The surface this antibody covers is a helix and the loop that follows it, together with a neighbouring aspartate and a histidine on a separate loop. It is a mostly polar patch of glutamines, acidic side chains and exposed backbone, and it belongs to a phosphotransferase system IIA component from Vibrio.

Target sequence: MVIQFKSGKIILTPHEVVVRLGDTNFATLQADADMITLMTNGANIMIANGSGSKWSIKLDDETQLQTIAQTLGCDVL

Starting antibody Fv: VH: QVQLVQSGAEVKKPGASVKVSCKASGYNIGNGNVHWVRQAPGQGLEWMGYIFPSIGNTKYNEKFRGKATMTSDTSASTAYMELSSLRSDDTAVYYCARGAHGKRSFAYWGQGTTVTVSS VL: DIVMTQSPSTLSASVGDRVTITCKASQDINKYLAWYQQKPGKAPKLLISDATTLQSGVPSRFSGSGSGTEFTLTISSLQPDDFATYFCQQYESEPSTFGQGTKLEIK

Structure prediction before any mutation:
């Protein structure tokens, strides 16, 4: 599944997320699904807290956040 | 603690419908997928599909498309699965299940609902 | 659909034995395999996720190994509580599929 958002695109499988930033994919972020935390209540932040890397990105809206939660099998906080 | 409690056993005639409920406690049912799994007598487990209750999106195993309908009521903290046009080979135990965080393995299971279809 | 083949179908063993159960996938499923224990009249209990990761509260005598197409569940020293049916599950791709089960019986 691919989600287009303001900062680029998010590529989802049930097992992982890949974020490609910008029109030219100038940066790529990756995390396994079990390392993801999703924060709602106006924040709309996806946080990856893996063993070797930590990152967060702001999503455009709550609909994108809920779609990611459904696809990865993560709870929303 | 996370707990899934299902509705009681059902005995049905062929051609009838049945609606199994799965009530969640200890978490917000709208925050994650609820899966359904069946186990026919003397057989293994079969994944039927899931619903994400907060947005109502469903995914079905193609084998059960048209047989099963998954719905939910987040205000009641309950997921439902309806089986239509029951046949004797629909006789099984039906489980609701929830994945471990970020996984499609099932860490939490309901106690099962036995559906018996007999003439 | 990915076919999961368990062996043996039935296994007789005594308390204290080391037992192994094998699960083969019809195509590469990476690490996305779980093991379950099921006792009569009860729901399955998750033992292992991602082929090797022991679930919280599961005794350390249970271990999982394998990747790709061949996976093994090992019980290092069988206890009376371990007599049950065991299932593997692949969740690499949809539809998720299960093995047909291995019944572990007291000898």
């Amino acid at each position: 599944m691919v989600i287009q958002f303001k900062s680029g695109k998010i590529i989802l499988t049930p097992h992982e997320v890949v974020v490609r930033l910008g029109d030219t994919n100038f940066a790529t972020l990756q995390a396994d699904a079990d390392m993801i935390t999703l924060m709602t209540n106006g924040a709309n932040i996806m946080i990856a807290n893996g063993s070797g890397s930590k990152w967060s990105i702001k999503l455009d809206d709550e609909t994108q956040l809920q779609t990611i939660a459904q696809t990865l099998g993560c709870d929303v906080l | 603690q996370v707990q899934l409690v299902q509705s009681g056993a059902e005995v049905k005639k062929p051609g009838a419908s049945v609606k199994v409920s799965c009530k969640a406690s200890g978490y917000n049912i709208g925050n994650g997928n609820v899966h359904w799994v069946r186990q026919a007598p003397g057989q293994g487990l079969e994944w039927m599909g899931y619903i994400f209750p907060s947005i109502g999106n469903t995914k079905y195993n193609e084998k059960f498309r048209g047989k099963a309908t998954m719905t939910s009521d987040t205000s009641a903290s309950t997921a439902y699965m309806e089986l239509s046009s029951l046949r004797s080979d629909d006789t099984a135990v039906y489980y609701c299940a929830r994945g471990a965080h970020g996984k499609r393995s099932f860490a939490y299971w309901g106690q099962g609902t036995t559906v018996t279809v007999s003439s | 659909d990915i076919v999961m083949t368990q062996s043996p179908s039935t296994l007789s063993a005594s308390v204290g034995d080391r037992v192994t159960i094998t699960c083969k996938a019809s195509q590469d499923i990476n690490k996305y395999l779980a093991w379950y224990q099921q006792k009569p009249g009860k729901a399955p209990k998750l033992l292992i996720s991602d082929a090797t990761t022991l679930q919280s509260g599961v005794p350390s005598r249970f271990s999982g190994s394998g990747s790709g197409t061949e996976f093994t569940l090992t019980i290092s020293s069988l206890q009376p509580d371990d007599f049950a049916t065991y299932f593997c599950q692949q969740y690499e791709s949809e539809p998720s599929t299960f093995g047909q089960g291995t019944k572990l019986e007291i000898k």

Antibody residues carry H: or L: for the heavy or light chain, and target residues have no prefix. Numbering is sequential along each chain. All structures and outcomes here are computed predictions, untested at the bench. Each trial mutates the reference, meaning the best design so far, and is compared with it.

Problem: H:Asn31 touches Val76 and hydrogen-bonds to its backbone, while H:Phe52 rests against Gln66, Ala69 and Gln70. What happens on mutating H:asparagine 31 to valine and H:phenylalanine 52 to asparagine?

Solution: The pair is predicted to be harmful, and no reliable binding pose emerges. Losing either the amide's hydrogen bond or the ring's cover of the helix could be responsible.

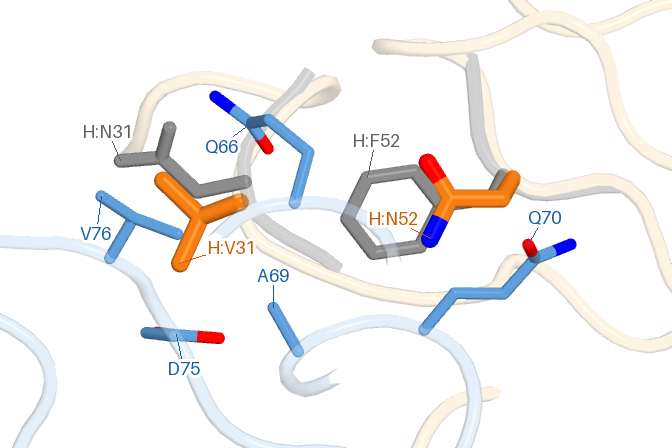
H:asparagine 31 to valine and H:phenylalanine 52 to asparagine, overlaid on the reference pose, with old side chains gray, new ones orange, and target Gln66, Ala69, Gln70 and Val76 blue. Only one of the repeated predictions is pictured each time, with dashes for its possible hydrogen bonds; the text follows the consensus of the predictions, so the two can differ.

Problem: H:Asn57 hydrogen-bonds to Gln70 through both backbone and side chain. How does H:asparagine 57 to leucine fare?

Solution: It is predicted to be harmful, leaving the antibody's placement uncertain. Leucine is similar in size, so its lack of a polar group is the likely cause.

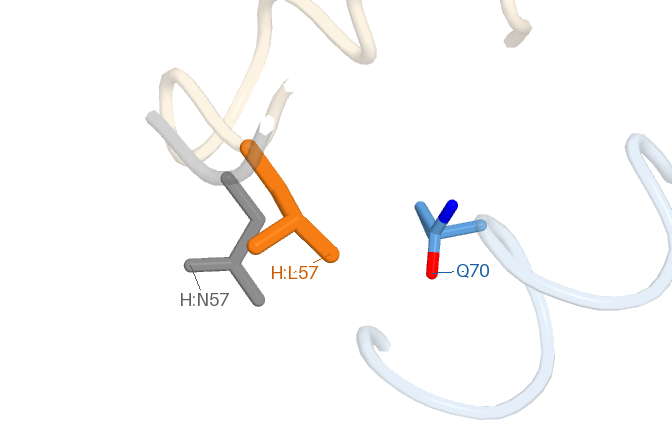
H:asparagine 57 to leucine, beside Gln70.

Problem: H:His101 lies against Asp34 and Cys74 and hydrogen-bonds to the Ile36 backbone. What does H:histidine 101 to isoleucine do?

Solution: This mutation is predicted to be harmful, and its contacts cannot be assigned. A branched hydrocarbon probably suits this acidic, polar spot less than a ring that can donate hydrogen bonds.

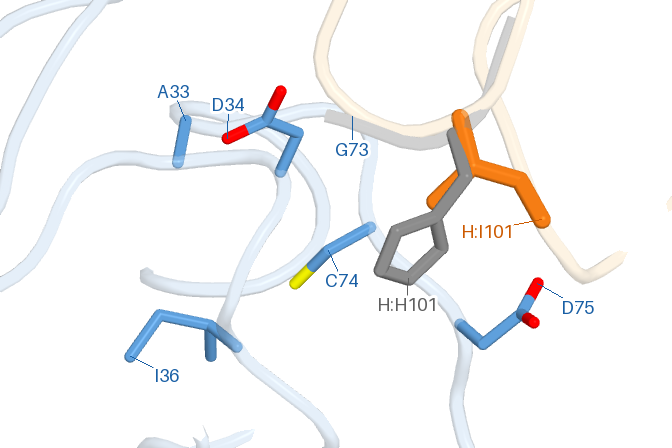
H:histidine 101 to isoleucine, among Asp34, Ile36, Cys74 and Asp75.

Problem: H:Ile55 touches Gln66, and H:Arg98 forms a salt bridge with Asp75. What follows from H:isoleucine 55 to leucine with H:arginine 98 to tyrosine?

Solution: Together they are predicted to be harmful, with no dependable structure of the complex. Tyrosine cannot keep the salt bridge, which may matter, although the leucine could contribute too.

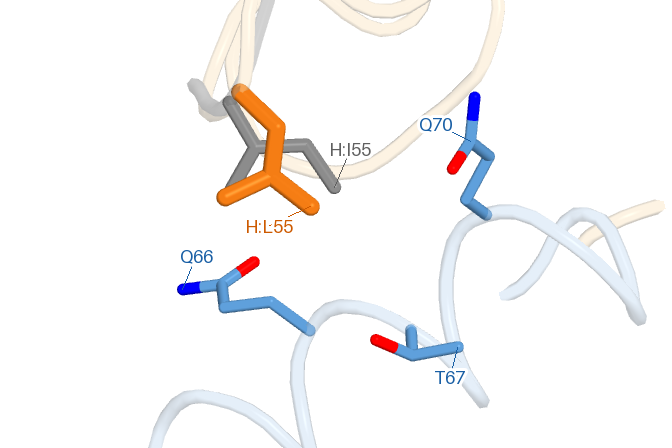
H:isoleucine 55 to leucine, overlaid on the reference pose near Gln66, Thr67 and Gln70.

Problem: H:Asn33 sits against Gln70 and hydrogen-bonds to its backbone, while H:Arg98 pairs with Asp75. What about H:asparagine 33 to aspartate plus H:arginine 98 to asparagine?

Solution: The combination is predicted to be harmful, and the pose is unresolved. Both mutations make the antibody more negative, plausibly a poor match for a site containing Asp75.

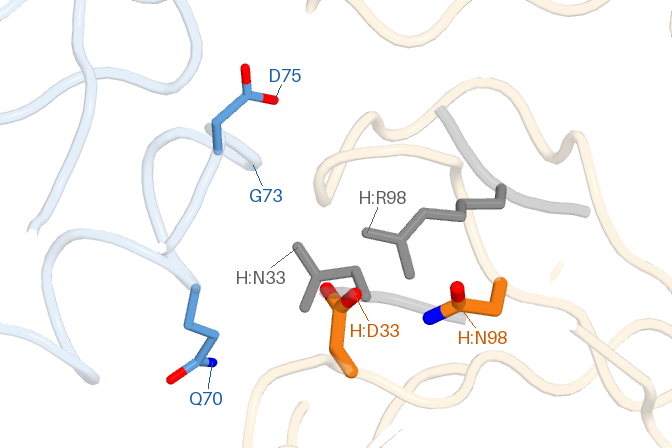
H:asparagine 33 to aspartate and H:arginine 98 to asparagine, with Gln70, Gly73 and Asp75.

Problem: H:Ser54 hydrogen-bonds to Gln66, and the L:Tyr91 backbone to His15. How do H:serine 54 to threonine and L:tyrosine 91 to phenylalanine affect the design?

Solution: Though conservative, they are predicted to be harmful. No trustworthy pose results, and the old contacts do not explain why, since both bonds remain chemically possible.

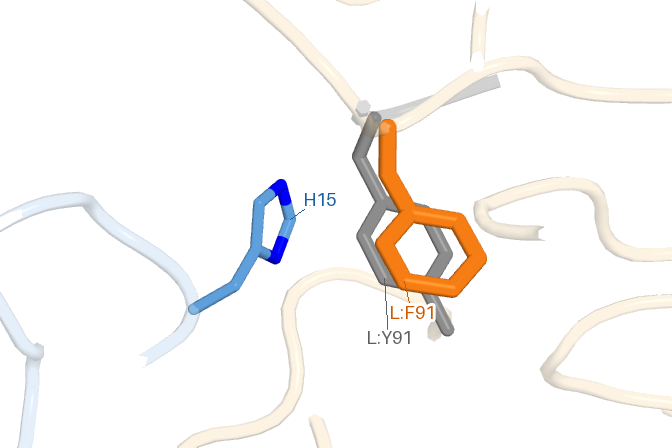
L:tyrosine 91 to phenylalanine, beside His15.

Problem: H:Asn33 bonds to the Gln70 backbone, and L:Tyr91 meets His15 through its own backbone. What comes of H:asparagine 33 to histidine with L:tyrosine 91 to glutamine?

Solution: This change is predicted to be harmful, and the docking is unclear. Histidine may crowd the helix, or the tyrosine may have supported its own loop.

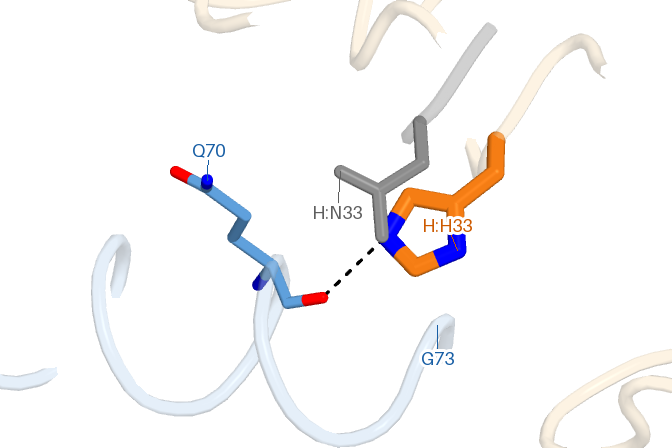
H:asparagine 33 to histidine, near Gln70 and Gly73.

Problem: H:Ile55 contacts Gln66, and the L:Tyr91 backbone bonds to His15. What is the effect of H:isoleucine 55 to leucine and L:tyrosine 91 to leucine?

Solution: The two leucines are predicted to be harmful as a pair, with no settled pose. Every variant lacking L:Tyr91 has fared worse, suggesting a structural role, but each also carried another mutation.

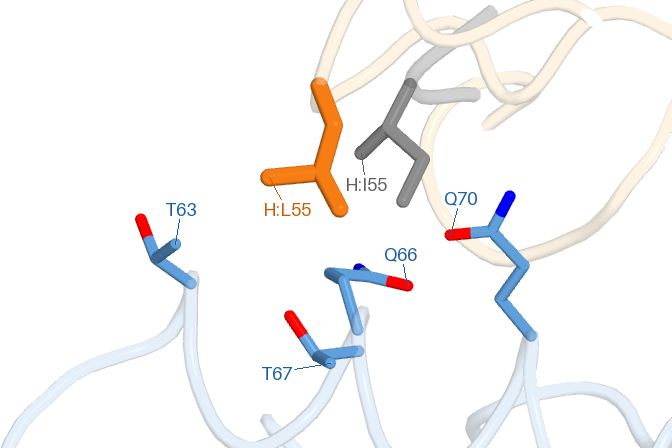
H:isoleucine 55 to leucine, facing Thr63, Gln66, Thr67 and Gln70.

Problem: The reference is still the starting design, where H:Asn31 touches Val76 and bonds to its backbone. What does H:asparagine 31 to glutamine bring?

Solution: It is predicted to be helpful, and this variant becomes the reference. H:Gln31 lies against Asp75 and bonds to the Val76 backbone through both its side chain and its main chain, although H:Asn33 loses its packing against Gln70. The longer amide probably reaches the target loop more comfortably in this setting.

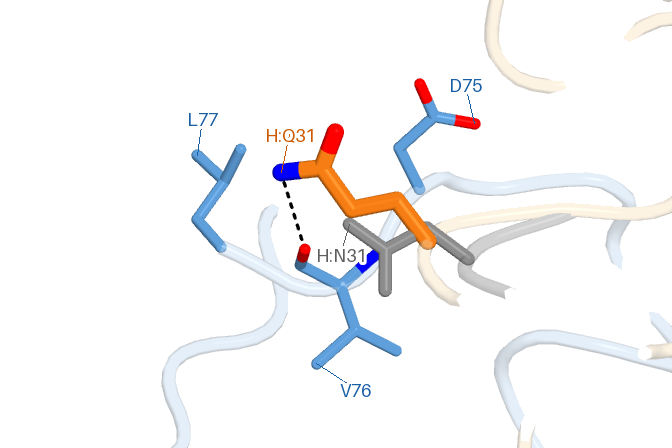
H:asparagine 31 to glutamine, beside Asp75, Val76 and Leu77.

Problem: H:Ile29 has no consistent contact with the target, and H:Ile55 touches Gln66. How do H:isoleucine 29 to phenylalanine and H:isoleucine 55 to arginine fare?

Solution: They are predicted to be strongly helpful, and both enter the reference. H:Arg55 keeps the Gln66 contact and hydrogen-bonds to Thr67, while H:Phe29 stays off the target. H:His101 gains bonds to the Asp75 side chain and the backbones of Asp34 and Asp75, whereas H:Gln31 loses its Asp75 contact and its bonds to Val76. Arginine may suit the polar helix, or phenylalanine may reshape its loop from within, so neither can take sole credit.

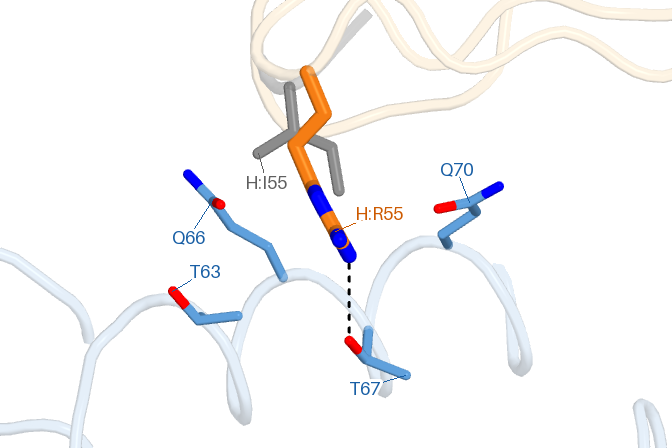
H:isoleucine 55 to arginine, facing Thr63, Gln66, Thr67 and Gln70.

Problem: H:Arg98 pairs with Asp75, and H:His101 now engages Asp34, Ile36, Cys74 and Asp75. What happens with H:arginine 98 to asparagine and H:histidine 101 to tyrosine?

Solution: The change is predicted to be very harmful, and the antibody cannot be placed reliably. Removing the charge while enlarging the ring probably disrupts the network around Asp75.

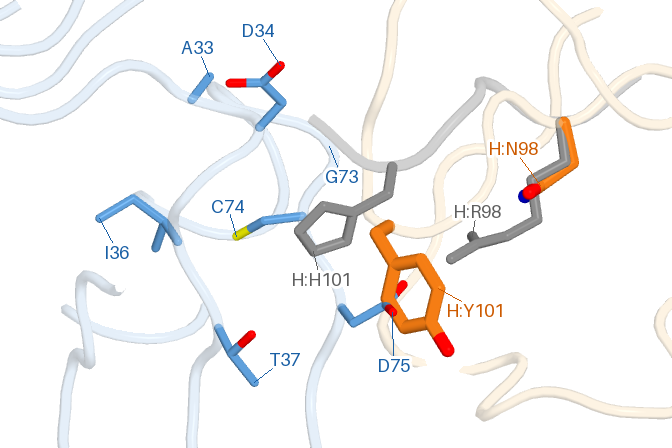
H:arginine 98 to asparagine and H:histidine 101 to tyrosine, overlaid on the reference pose near Asp34, Ile36, Cys74 and Asp75.

Problem: H:Gln31 now only rests against Val76, and H:Gly32 has no regular target partner. What results from H:glutamine 31 to asparagine with H:glycine 32 to serine?

Solution: This pair is predicted to be helpful and is carried forward. H:Asn31 keeps the Val76 contact and hydrogen-bonds to Gln66. H:Ser32 makes no lasting target contact but might stiffen the loop. Since glutamine was favored earlier, either the preferred amide length depends on its surroundings or the serine supplies the gain.

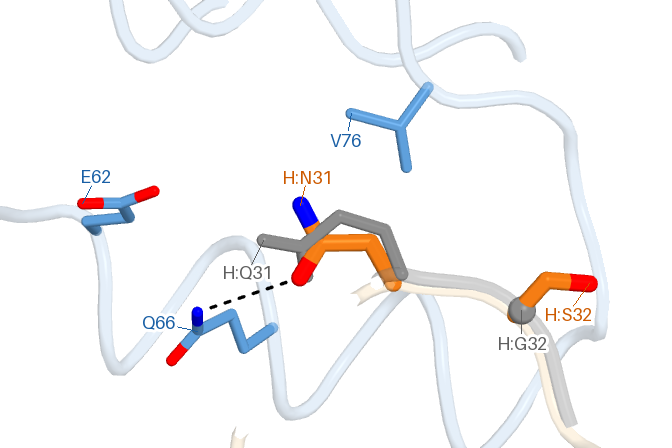
H:glutamine 31 to asparagine and H:glycine 32 to serine, with Glu62, Gln66 and Val76.

Problem: H:Asn57 hydrogen-bonds to Gln70, and L:Tyr32 leans on His15. What do H:asparagine 57 to serine and L:tyrosine 32 to threonine do?

Solution: They are predicted to be strongly harmful. Both smaller residues keep their partners, but H:Arg104 loses its bond to the Gln70 backbone, and the L:Glu92 backbone releases His15. The shorter side chains may shift how the antibody sits.

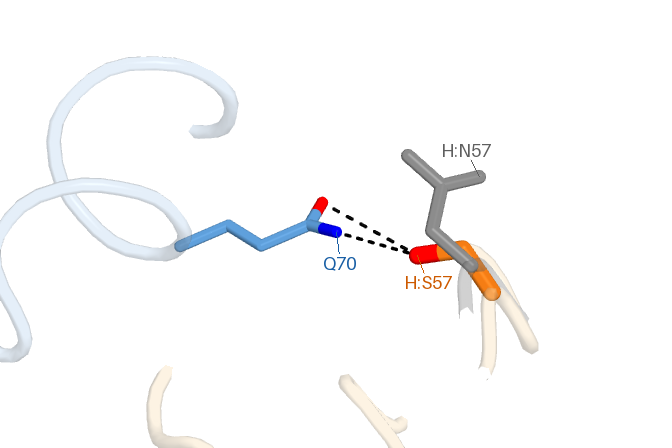
H:asparagine 57 to serine, beside Gln70.

Problem: H:Arg104 hydrogen-bonds to the backbones of Gln70 and Thr71. How does H:arginine 104 to tyrosine compare?

Solution: Tyrosine is predicted to be harmful here. It keeps those bonds and adds contact with Leu72, but H:His101 loses its hold on Cys74 and the Asp75 backbone. The ring may displace its own loop, and a positive charge probably better suits the carbonyls at the end of the helix.

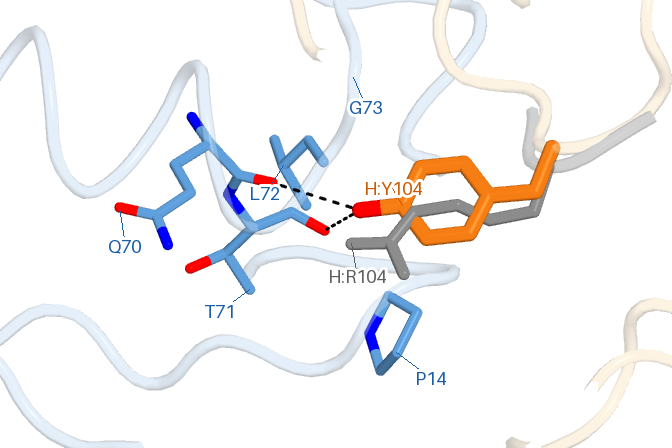
H:arginine 104 to tyrosine, near Gln70, Thr71 and Leu72.

Problem: His15 is met by the ring of L:Tyr32 and the backbone of L:Glu92. What follows from L:tyrosine 32 to asparagine and L:glutamate 92 to threonine?

Solution: These mutations are predicted to be very harmful, leaving no credible pose. Loss of the ring against His15 is a plausible cause, though threonine could also disturb the backbone.

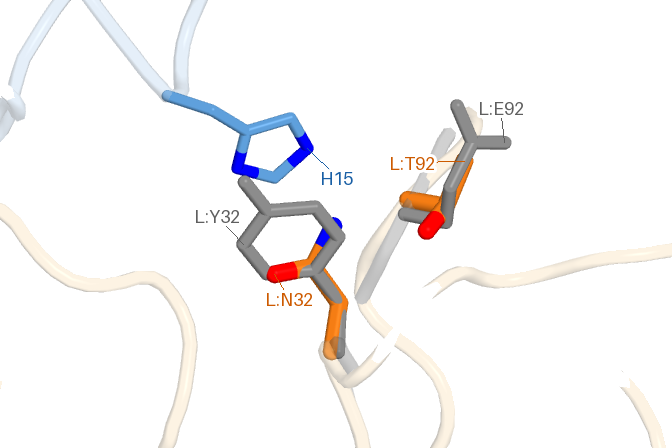
L:tyrosine 32 to asparagine and L:glutamate 92 to threonine, overlaid on the reference pose around His15.

Problem: H:Asn33 touches Gln70 and bonds to its backbone, while L:Tyr32 lies against His15. What about H:asparagine 33 to tyrosine with L:tyrosine 32 to tryptophan?

Solution: The bulkier pair is predicted to be severely harmful, and the interface is left undefined. One or both positions may lack room for a larger side chain.

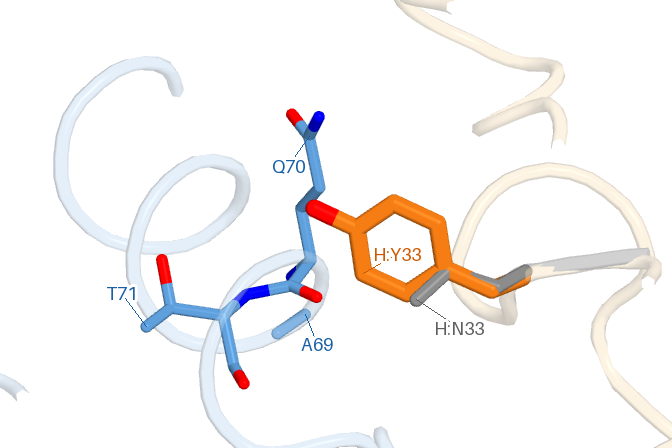
H:asparagine 33 to tyrosine, overlaid on the reference pose near Ala69, Gln70 and Thr71.

Problem: In the current reference, H:Arg55 simply rests on Gln66, and L:Asp50 sits near the similarly charged Asp34. What comes of H:arginine 55 to asparagine and L:aspartate 50 to glycine?

Solution: The pair is predicted to be harmless but brings no clear gain, so the reference stays. H:Asn55 only grazes Gln70, L:Gly50 is out of regular contact, and H:Asn31 loses its bond to Gln66. Relief of the charge repulsion may offset the lost contacts, or neither position may matter much.

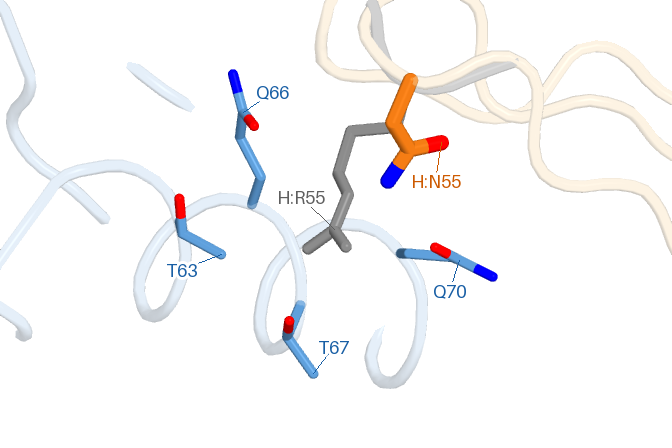
H:arginine 55 to asparagine, facing Thr63, Gln66, Thr67 and Gln70.

Problem: H:Phe52 covers Gln66, Ala69 and Gln70, and H:Gly102 bonds to Gly73, backbone to backbone. How do H:phenylalanine 52 to asparagine and H:glycine 102 to lysine fare?

Solution: Together they are predicted to be very harmful, with no well-defined complex. The helix loses its aromatic cover, and lysine may obstruct the close backbone approach. Either could account for the result.

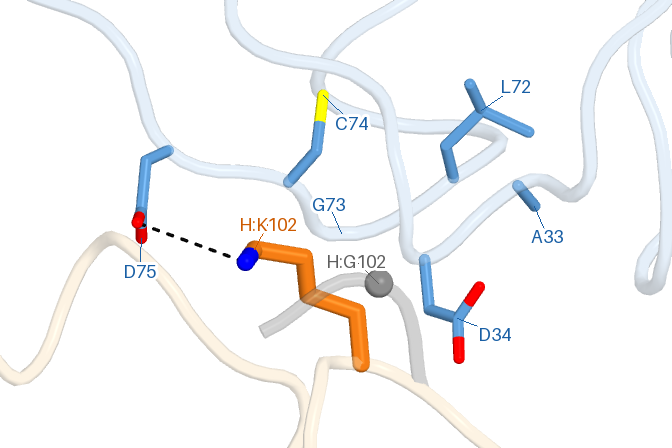
H:glycine 102 to lysine, near Asp34, Leu72, Gly73 and Cys74.

The best design overall is the reference from the twelfth trial: VH: QVQLVQSGAEVKKPGASVKVSCKASGYNFGNSNVHWVRQAPGQGLEWMGYIFPSRGNTKYNEKFRGKATMTSDTSASTAYMELSSLRSDDTAVYYCARGAHGKRSFAYWGQGTTVTVSS VL: DIVMTQSPSTLSASVGDRVTITCKASQDINKYLAWYQQKPGKAPKLLISDATTLQSGVPSRFSGSGSGTEFTLTISSLQPDDFATYFCQQYESEPSTFGQGTKLEIK

It differs from the start by H:isoleucine 29 to phenylalanine, H:glycine 32 to serine and H:isoleucine 55 to arginine. It is predicted to be far better than the start, and its interface is modelled with confidence.

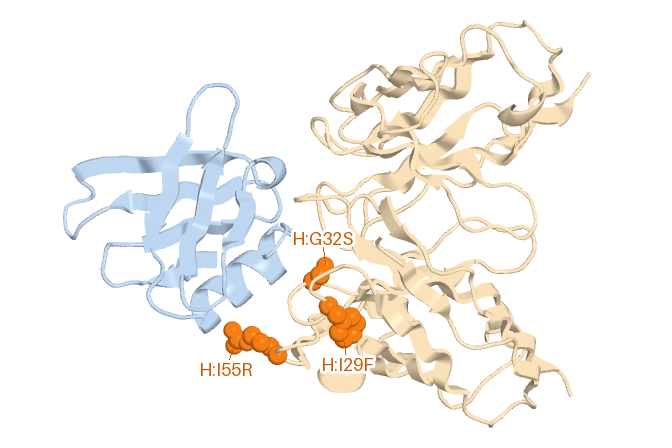
The whole final complex, with the target pale blue, the antibody pale orange and the side chains that differ from the start as orange spheres.

Against this target, the predictions favor positive charges and hydrogen-bond donors at the acidic patch: H:Arg98 at Asp75, H:Lys103 at Asp34, and H:His101 reaching both. Beside them, H:Gly102 approaches the Gly73 backbone and H:Arg104 meets the end of the helix. Along the helix, they favor the ring of H:Phe52 surrounded by compact polar residues, H:Asn33, H:Ser54 and H:Asn57, with the amide of H:Asn31 between Gln66 and Val76. His15 is served by the L:Tyr32 ring and the backbones of L:Tyr91 and L:Glu92. H:Phe29, H:Ser32 and H:Arg55 belong to the favored combination, though their separate contributions are unknown.

The clearest things to avoid, each isolated by a single mutation, are an aliphatic replacement for H:Asn57 or H:His101 and a tyrosine in place of H:Arg104. Paired mutations also argue, less directly, against neutralizing H:Arg98, removing the rings of H:Phe52 or L:Tyr32, replacing L:Tyr91, and adding bulk at H:Asn33 or H:Gly102.